Nanobody variants against proteasome assembly chaperone 4

Target, proteasome assembly chaperone 4 from Polyneoptera: MDISATPCKGPNSGMEQFSSLSLSDGPASIEYTQPSIKIHSFSTEVGETRVQFQVLKMNNSIFLWIGSRTEPTFDDLSVAVNSKYDNLPVSSRLFGNTSDLTSSNLSMRLVKRLGKPVYVSLNVPADRLFLNAIELRLQQETKAHPEKFGC

Starting nanobody, numbered sequentially along the chain: QVQLQESGGGLVQAGGSLRVSCAASGRTSSRWVMAWFRQAPGKEREFLAAMFPGGITDYGDSVRGRFTISRDYAKNSVDLQLDGLRPEDTAVYYCAALDLSIPYPSGEERFYWGQGTQVTVSS

In silico complex, binder last:
């Protein structure tokens, strides 16, 4: 499964779907319409393991954390951006095991799909079964909810 | 447990500059997103800038290179340099922080917010 093969750029925005409700009698601290740092969460099962995804969307970047819900760790982080010269992704390891390029590779594939900088933190086993399931689930979610990824 | 306190707001003439600072008490780390927002009277809270892990920054469209976010590790603070100020920049400026090492269900992210600092730009 190659998530990078299908860029998510579309011709329309769903701006009318974000219309806010008029404020009710509730307190002003309710932030249901405010622009903020918002997390989109979803999961998939790999064998008996439930793998959780967290996506943060900002104006010009996406942060993706992938890990276990019950024993979360944050021991790996890579980032990728498009190169200005040839519009091909380049990546950098920010921290984690320098001999493990899995999150770097995933971030580059996501940059090709999303067209903006992508951080990836991968905190589950990086074997073929997990990676296939992860890429499939990301492909499904980016197609179903492109707005959550800045598309 | 983290508490955020903004400072550096005040009155400034149009075209001027201010630097607002967000001091954190408690433990934040390079694994947190630190961000600045503002809210003008009668308007919704607006995203201005964020610093992601690794020092990568993101900016809201309205600031278009006029504002610069930076981190002072010695003071454990995140600052926003406000240049080229205009009367429409008048607002309460808020600092926010989010711990990215905690998995949240959608819509249940828990931000730490400061109390805000007033910036007033006179013409």
């Amino acid at each position: 499964m190659d998530i990078s093969a299908t860029p998510c750029k579309g011709p329309n925005s769903g701006m009318e779907q974000f219309s806010s409700l008029s404020l009710s009698d509730g307190p002003a601290s309710i932030e249901y319409t405010q622009p903020s740092i918002k997390i989109h969460s979803f999961s998939t099962e790999v064998g008996e393991t439930r793998v959780q995804f967290q996506v943060l969307k900002m104006n010009n970047s996406i942060f993706l954390w992938i890990g276990s819900r019950t024993e979360p760790t944050f021991d790996d982080l890579s980032v990728a951006v498009n190169s200005k010269y040839d519009n091909l992704p380049v990546s950098s390891r920010l921290f984690g095991n320098t001999s493990d390029l899995t999150s770097s590779n995933l971030s580059m594939r996501l940059v090709k799909r999303l067209g903006k900088p992508v951080y990836v933190s991968l905190n589950v086993p990086a074997d073929r079964l997990f990676l296939n399931a992860i890429e499939l689930r990301l492909q499904q979610e980016t197609k179903a909810h492109p707005e959550k990824f800045g598309c | 447990q983290v508490q955020l306190q903004e400072s550096g707001g005040g009155l400034v003439q149009a075209g001027g500059s201010l630097r607002v600072s967000c001091a954190a008490s408690g433990r934040t780390s390079s694994r947190w997103v630190m961000a600045w927002f503002r809210q003008a009277p009668g308007k919704e809270r607006e995203f201005l800038a964020a610093m992601f892990p690794g020092g990568i920054t993101d900016y809201g469209d309205s600031v278009r290179g006029r504002f610069t976010i930076s981190r002072d590790y010695a003071k454990n603070s995140v600052d926003l340099q406000l240049d080229g100020l205009r009367p429409e920049d008048t607002a309460v400026y808020y600092c926010a922080a989010l711990d990215l090492s905690i998995p949240y269900p959608s819509g249940e992210e828990r931000f730490y917010w400061g109390q805000g600092t007033q910036v007033t730009v006179s013409s």

All structures and binding effects described here were computed, and none were measured.

Variant 1. L100->V + S106->L, both in CDR3, scored below the starting design, which remained the reference. The shorter valine still met target F63 and F74 but no longer reached L56. Leucine at 106 exchanged a hydrogen bond to the backbone of target S41 for contact with R69, and the nanobody shifted.

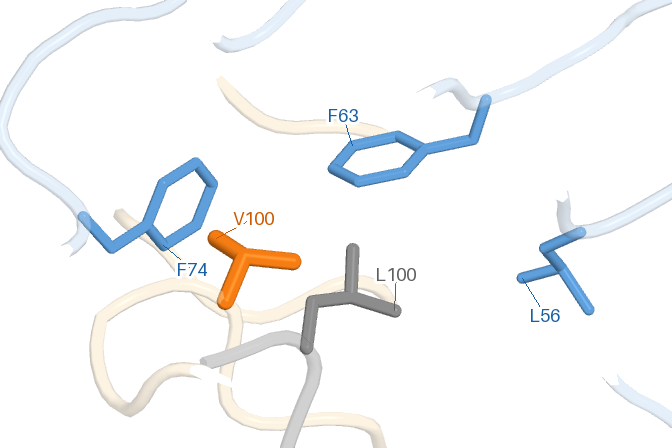
L100->V beside target L56, F63 and F74, with the old side chain gray, the new one orange and target residues blue. Throughout, dashed lines are the polar contacts of just the one model drawn; the description keeps to bonds found in a majority of the models.

Variant 2. L100->F + S101->L in CDR3 was expected to enhance affinity and became the reference. As the nanobody repositioned, F100 kept target L56 and F63, left F74, and added I39, Q54 and W65, with a backbone hydrogen bond to Q54. L101 lay against target W65 instead of F74. Larger nonpolar side chains probably covered this hydrophobic surface more fully, though either replacement could have driven the gain.

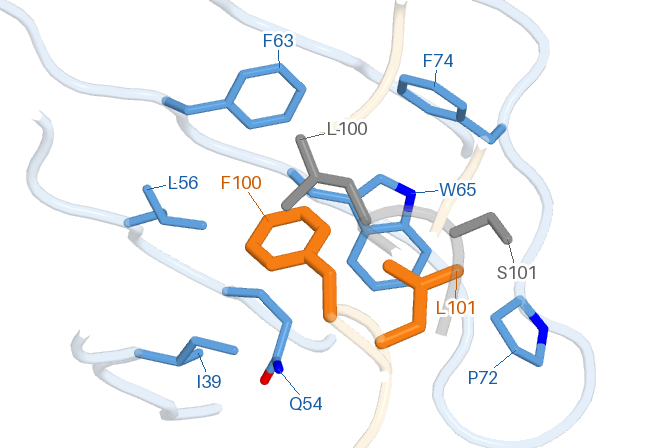
L100->F + S101->L among target I39, Q54, L56, F63, W65, P72 and F74.

Variant 3. With V33->L in CDR1 + E109->D in CDR3, predicted affinity decreased sharply. L33 added target L56 to its contact with I37. E109 had rested along target K38 and I39 and hydrogen-bonded to the I39 backbone, whereas aspartate only grazed I37 and K38. It has the same charge but may have been too short.

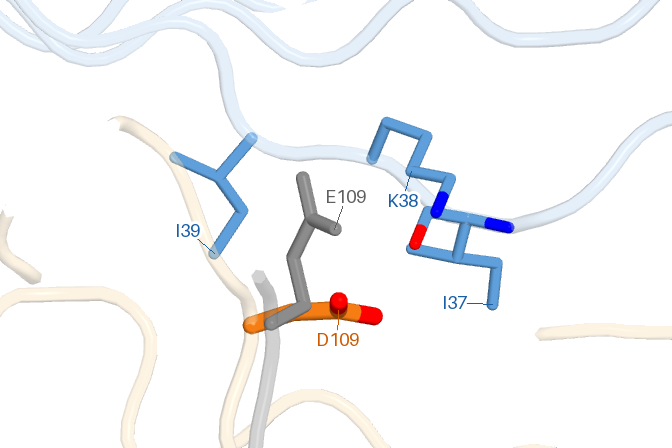
E109->D near target I37, K38 and I39.

Variant 4. P103->Y + E109->I in CDR3 came out behind in the prediction. Tyrosine lay against target S41, Q52 and R69, which proline had only brushed. Isoleucine contacted target I37, K38 and I39 but could not supply glutamate's side-chain hydrogen bond. That loss, along with others in the shifted complex, may have outweighed the added packing.

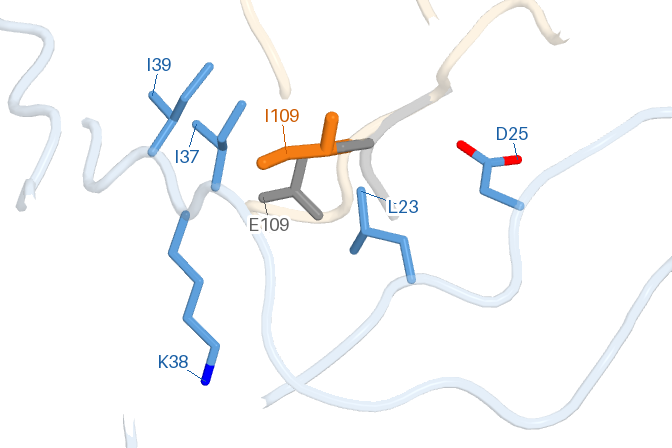
E109->I near target I37, K38 and I39, with the old binder superposed on the new pose.

Variant 5. F100->L + Y104->P in CDR3 was predicted to diminish binding greatly. Leucine retained target L56 and F63 but gave up I39 and W65. Proline also dropped the tyrosine's contact with target I39, and binder I102 lost its backbone hydrogen bond to target Q54. Both replacements thus uncovered the same hydrophobic residue.

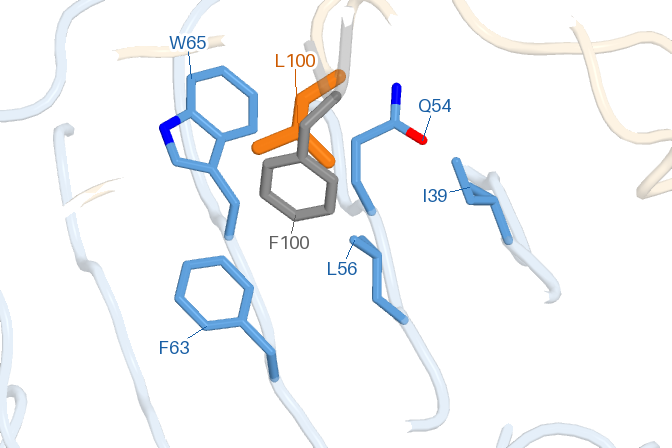
F100->L among target I39, Q54, L56, F63 and W65.

Variant 6. A35->I in CDR1 + F100->Y in CDR3 scored far below the reference. Isoleucine made fuller contact with target I37. Tyrosine kept the phenylalanine's partners and added hydrogen bonds to the backbone of target Q54, F63 and W65. These gains do not explain the result, although burying a hydroxyl or crowding position 35 could have been costly.

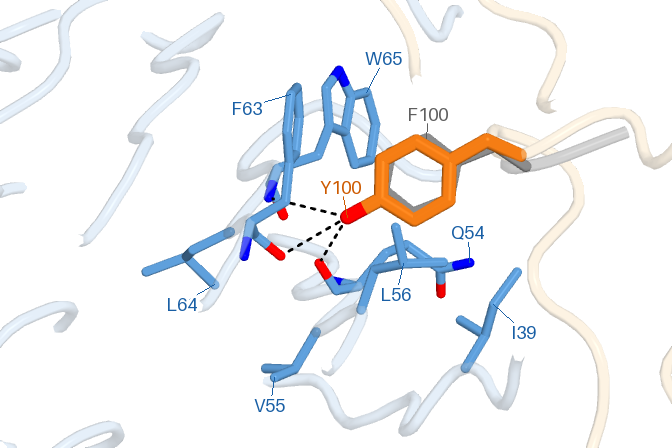
F100->Y among target I39, Q54, L56, F63 and W65.

Variant 7. Predicted affinity decreased steeply for I56->R in CDR2 + P103->T in CDR3. I56 had nestled against target M58, F63 and Y119, a largely nonpolar patch that would seem a poor home for a charge. The variant could not be placed reliably on the target, so its contacts were unknown and neither replacement could be singled out.

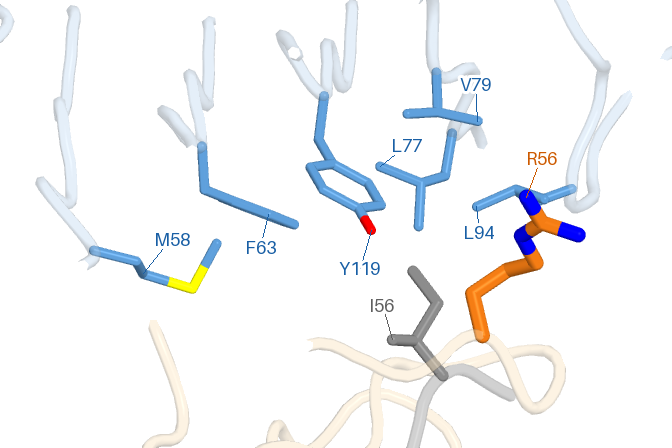
I56->R near target M58, F63 and Y119.

Variant 8. Y59->R in CDR2 left predicted affinity about the same, and the reference was kept. Y59 had hydrogen-bonded to target N59 through its backbone, while arginine made only glancing contact there. This side chain appeared to contribute little to the interface.

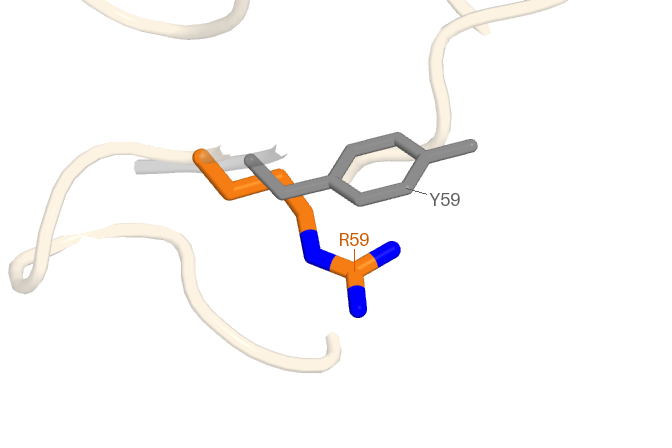
Y59->R, with no target residue close enough to be drawn.

Variant 9. D58->E in CDR2 came out ahead in the prediction and was carried forward. Glutamate preserved aspartate's contact with target N59 and the hydrogen bond to its backbone, and also reached M58. The extra methylene probably added packing without sacrificing the polar anchor. Elsewhere, binder R31 regained target F74, while some other contacts lapsed.

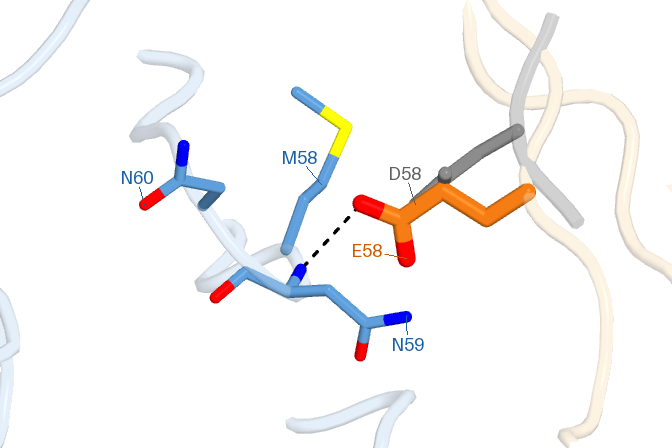
D58->E beside target M58, N59 and N60.

Variant 10. P103->S in CDR3 was expected to reduce affinity strongly. Proline had only skimmed target S41, Q52, Q54 and R69, whereas serine made a backbone hydrogen bond to R69. Binder V33 lost target I37, but the contacts hardly account for so large a drop. Proline's rigid ring may have held the loop in shape.

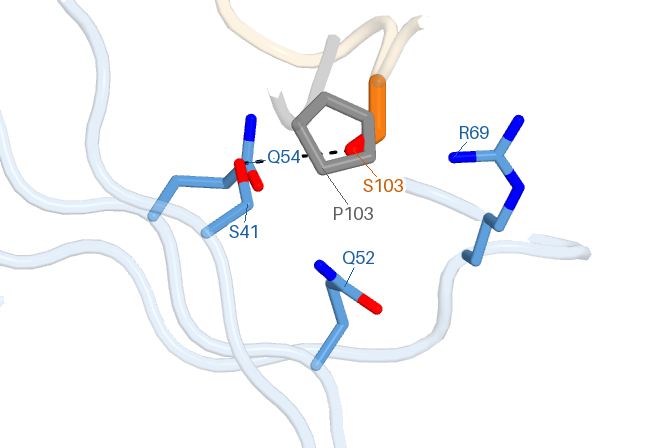
P103->S near target S41, Q52, Q54 and R69.

Variant 11. I56->F in CDR2 + G107->I in CDR3 fell far behind in the prediction. No dependable binding arrangement emerged. Phenylalanine may have been too bulky for isoleucine's place against target M58, F63 and Y119. Alternatively, the loop may have needed the flexibility of G107, which had no lasting target contact.

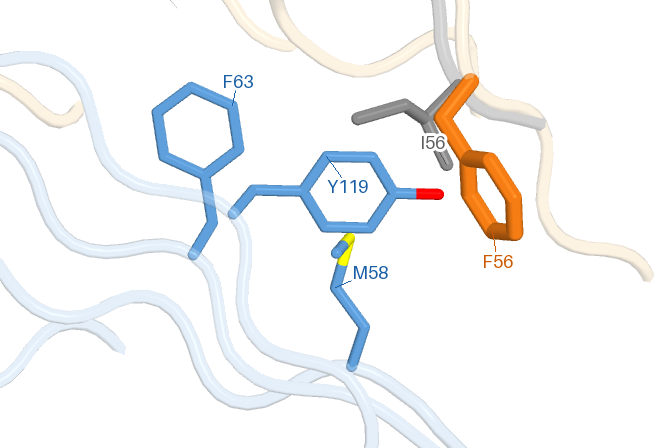
I56->F near target M58, F63 and Y119, with the variant superposed on the earlier design's pose.

Variant 12. F100->L + S106->E in CDR3 scored below the reference. Leucine held target I39, L56 and F63 but fell short of W65. S106 had hydrogen-bonded to target K148, yet glutamate found no stable partner, despite carrying a charge complementary to that lysine.

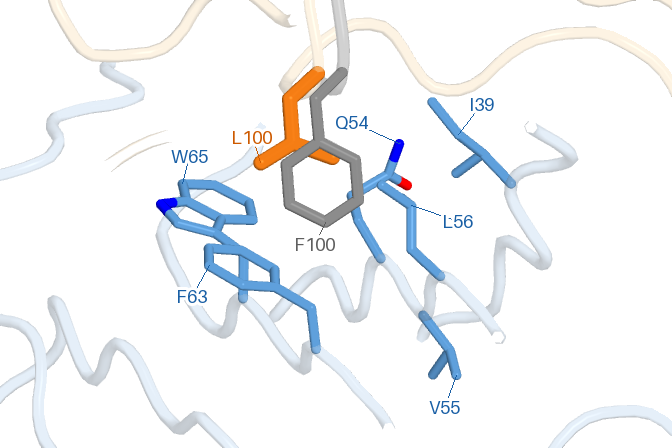
F100->L among target I39, Q54, V55, L56, F63 and W65.

Variant 13. For E109->H in CDR3, predicted affinity decreased greatly. Histidine still touched target I39 but lost K38 and the hydrogen bond to the I39 backbone. The nanobody moved, and its I102 no longer bonded to target Q54. As a lone replacement, this suggested that glutamate helped anchor CDR3 along the target strand.

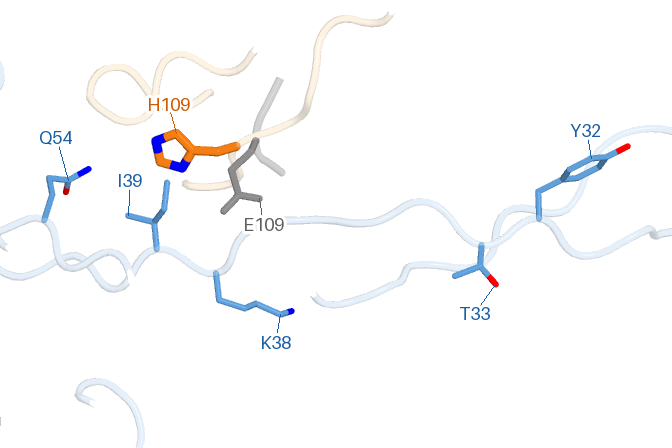
E109->H near target K38, I39 and Q54.

Variant 14. Y104->R + S106->D in CDR3 was predicted to boost binding and became the reference. Position 104 traded contact with target I39 for a backbone hydrogen bond to S41. Aspartate turned serine's hydrogen bond with target K148 into a salt bridge, and both touched and hydrogen-bonded to H40. A short acidic side chain plausibly suited this site, though its effect was not separated from the arginine's.

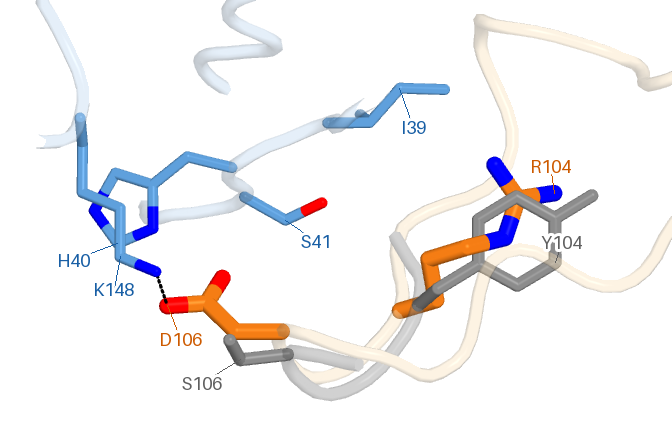
Y104->R + S106->D near target I39, H40, S41 and K148.

Variant 15. L101->D + R104->Y in CDR3 was expected to reduce affinity substantially. Tyrosine recovered target I39 and kept the backbone bond to S41, so that bond did not require arginine. Aspartate abandoned leucine's packing against target W65 and P72, only brushing Q54 and P72. Placing a charge beside these nonpolar rings was a likely contributor.

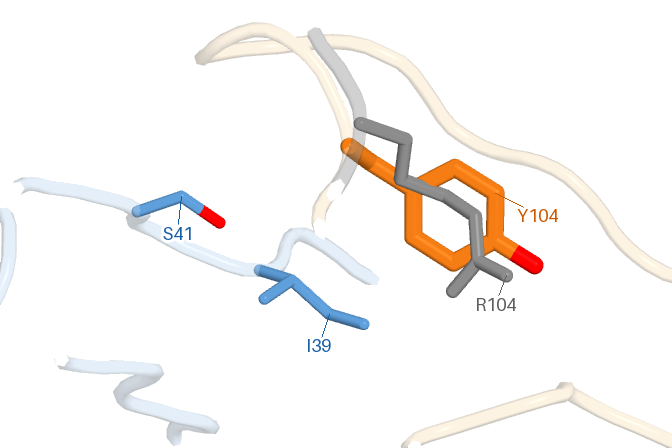
R104->Y beside target I39 and S41.

Variant 16. L101->Y in CDR3 scored far below the reference. Tyrosine kept target W65 but lost P72, while binder S30 and F100 lost target F74 and V55, respectively. The broad, flat ring apparently fitted this spot less well than leucine's branched side chain.

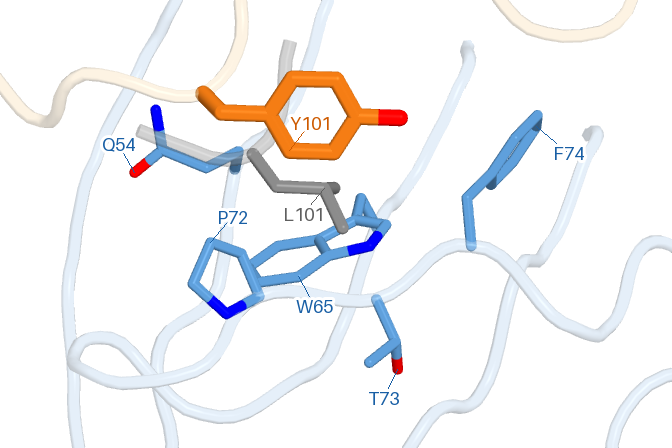
L101->Y near target Q54, W65, P72 and F74.

Variant 17. S30->I in CDR1 + E109->N in CDR3 was predicted to diminish binding markedly. Isoleucine touched target F74, as serine had. Asparagine kept none of glutamate's hold on target K38 and I39, and the hydrogen bonds from binder R104 to target S41 and binder D106 to target H40 disappeared. Shortening residue 109 may have loosened that stretch of loop.

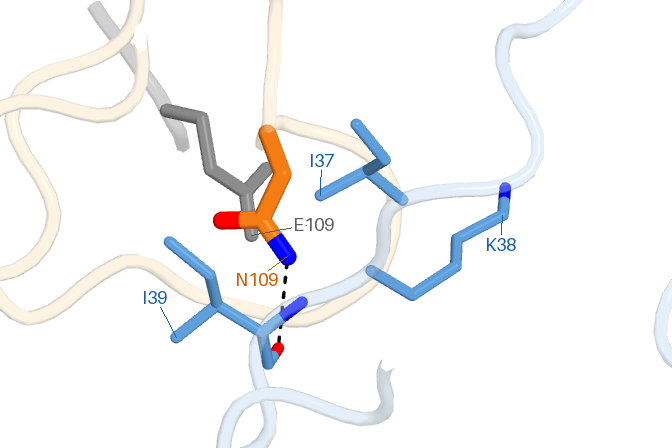
E109->N near target I37, K38 and I39.

Variant 18. F100->L in CDR3 came out far behind in the prediction. Leucine retained target I39, L56 and F63 and the backbone bond to Q54, but lost packing against Q54, V55 and W65. No other contacts changed, which pointed to the aromatic ring's wider coverage as its advantage.

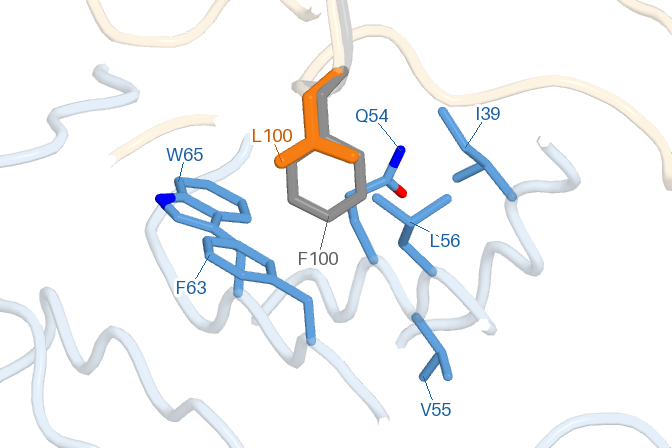
F100->L among target I39, Q54, V55, L56, F63 and W65.

Variant 14 was the best design overall. It carried D58->E + L100->F + S101->L + Y104->R + S106->D and scored far above the starting nanobody, with a confidently predicted interface.

Final sequence: QVQLQESGGGLVQAGGSLRVSCAASGRTSSRWVMAWFRQAPGKEREFLAAMFPGGITEYGDSVRGRFTISRDYAKNSVDLQLDGLRPEDTAVYYCAALDFLIPRPDGEERFYWGQGTQVTVSS

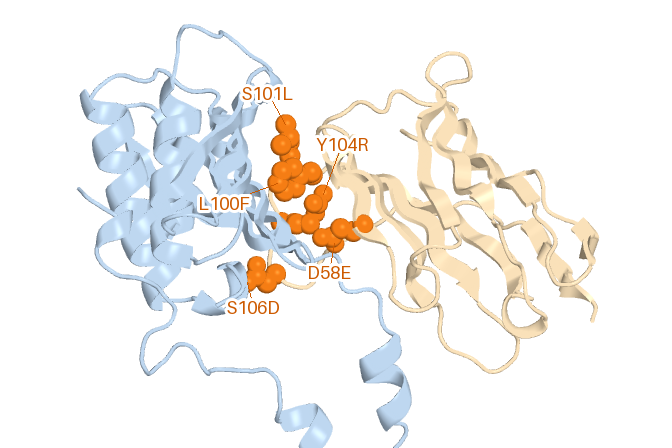
The final complex, with the target pale blue, the binder pale orange and side chains that differ from the start as orange spheres.

The predictions favored a hydrophobic center on the target's strands, ringed by polar anchors. Phenylalanine at binder position 100 covered target I39, V55, L56, F63 and W65, and leucine at 101 fitted against target W65 and P72. Binder I56 lay against target M58, F63 and Y119, although it was never replaced alone. Around this center, glutamates at binder 58 and 109 reached the backbone of target N59 and I39, respectively. Aspartate at binder 106, introduced together with R104, engaged target H40 and K148.

The predictions argued against leucine at binder position 100, tyrosine at 101, serine in place of P103 and histidine at 109, each of which did much worse alone. Paired replacements also cast doubt on a charge at 101, a larger residue at 56, and every other substitute tried for E109. Additional hydrogen bonds or contacts did not by themselves ensure higher predicted affinity.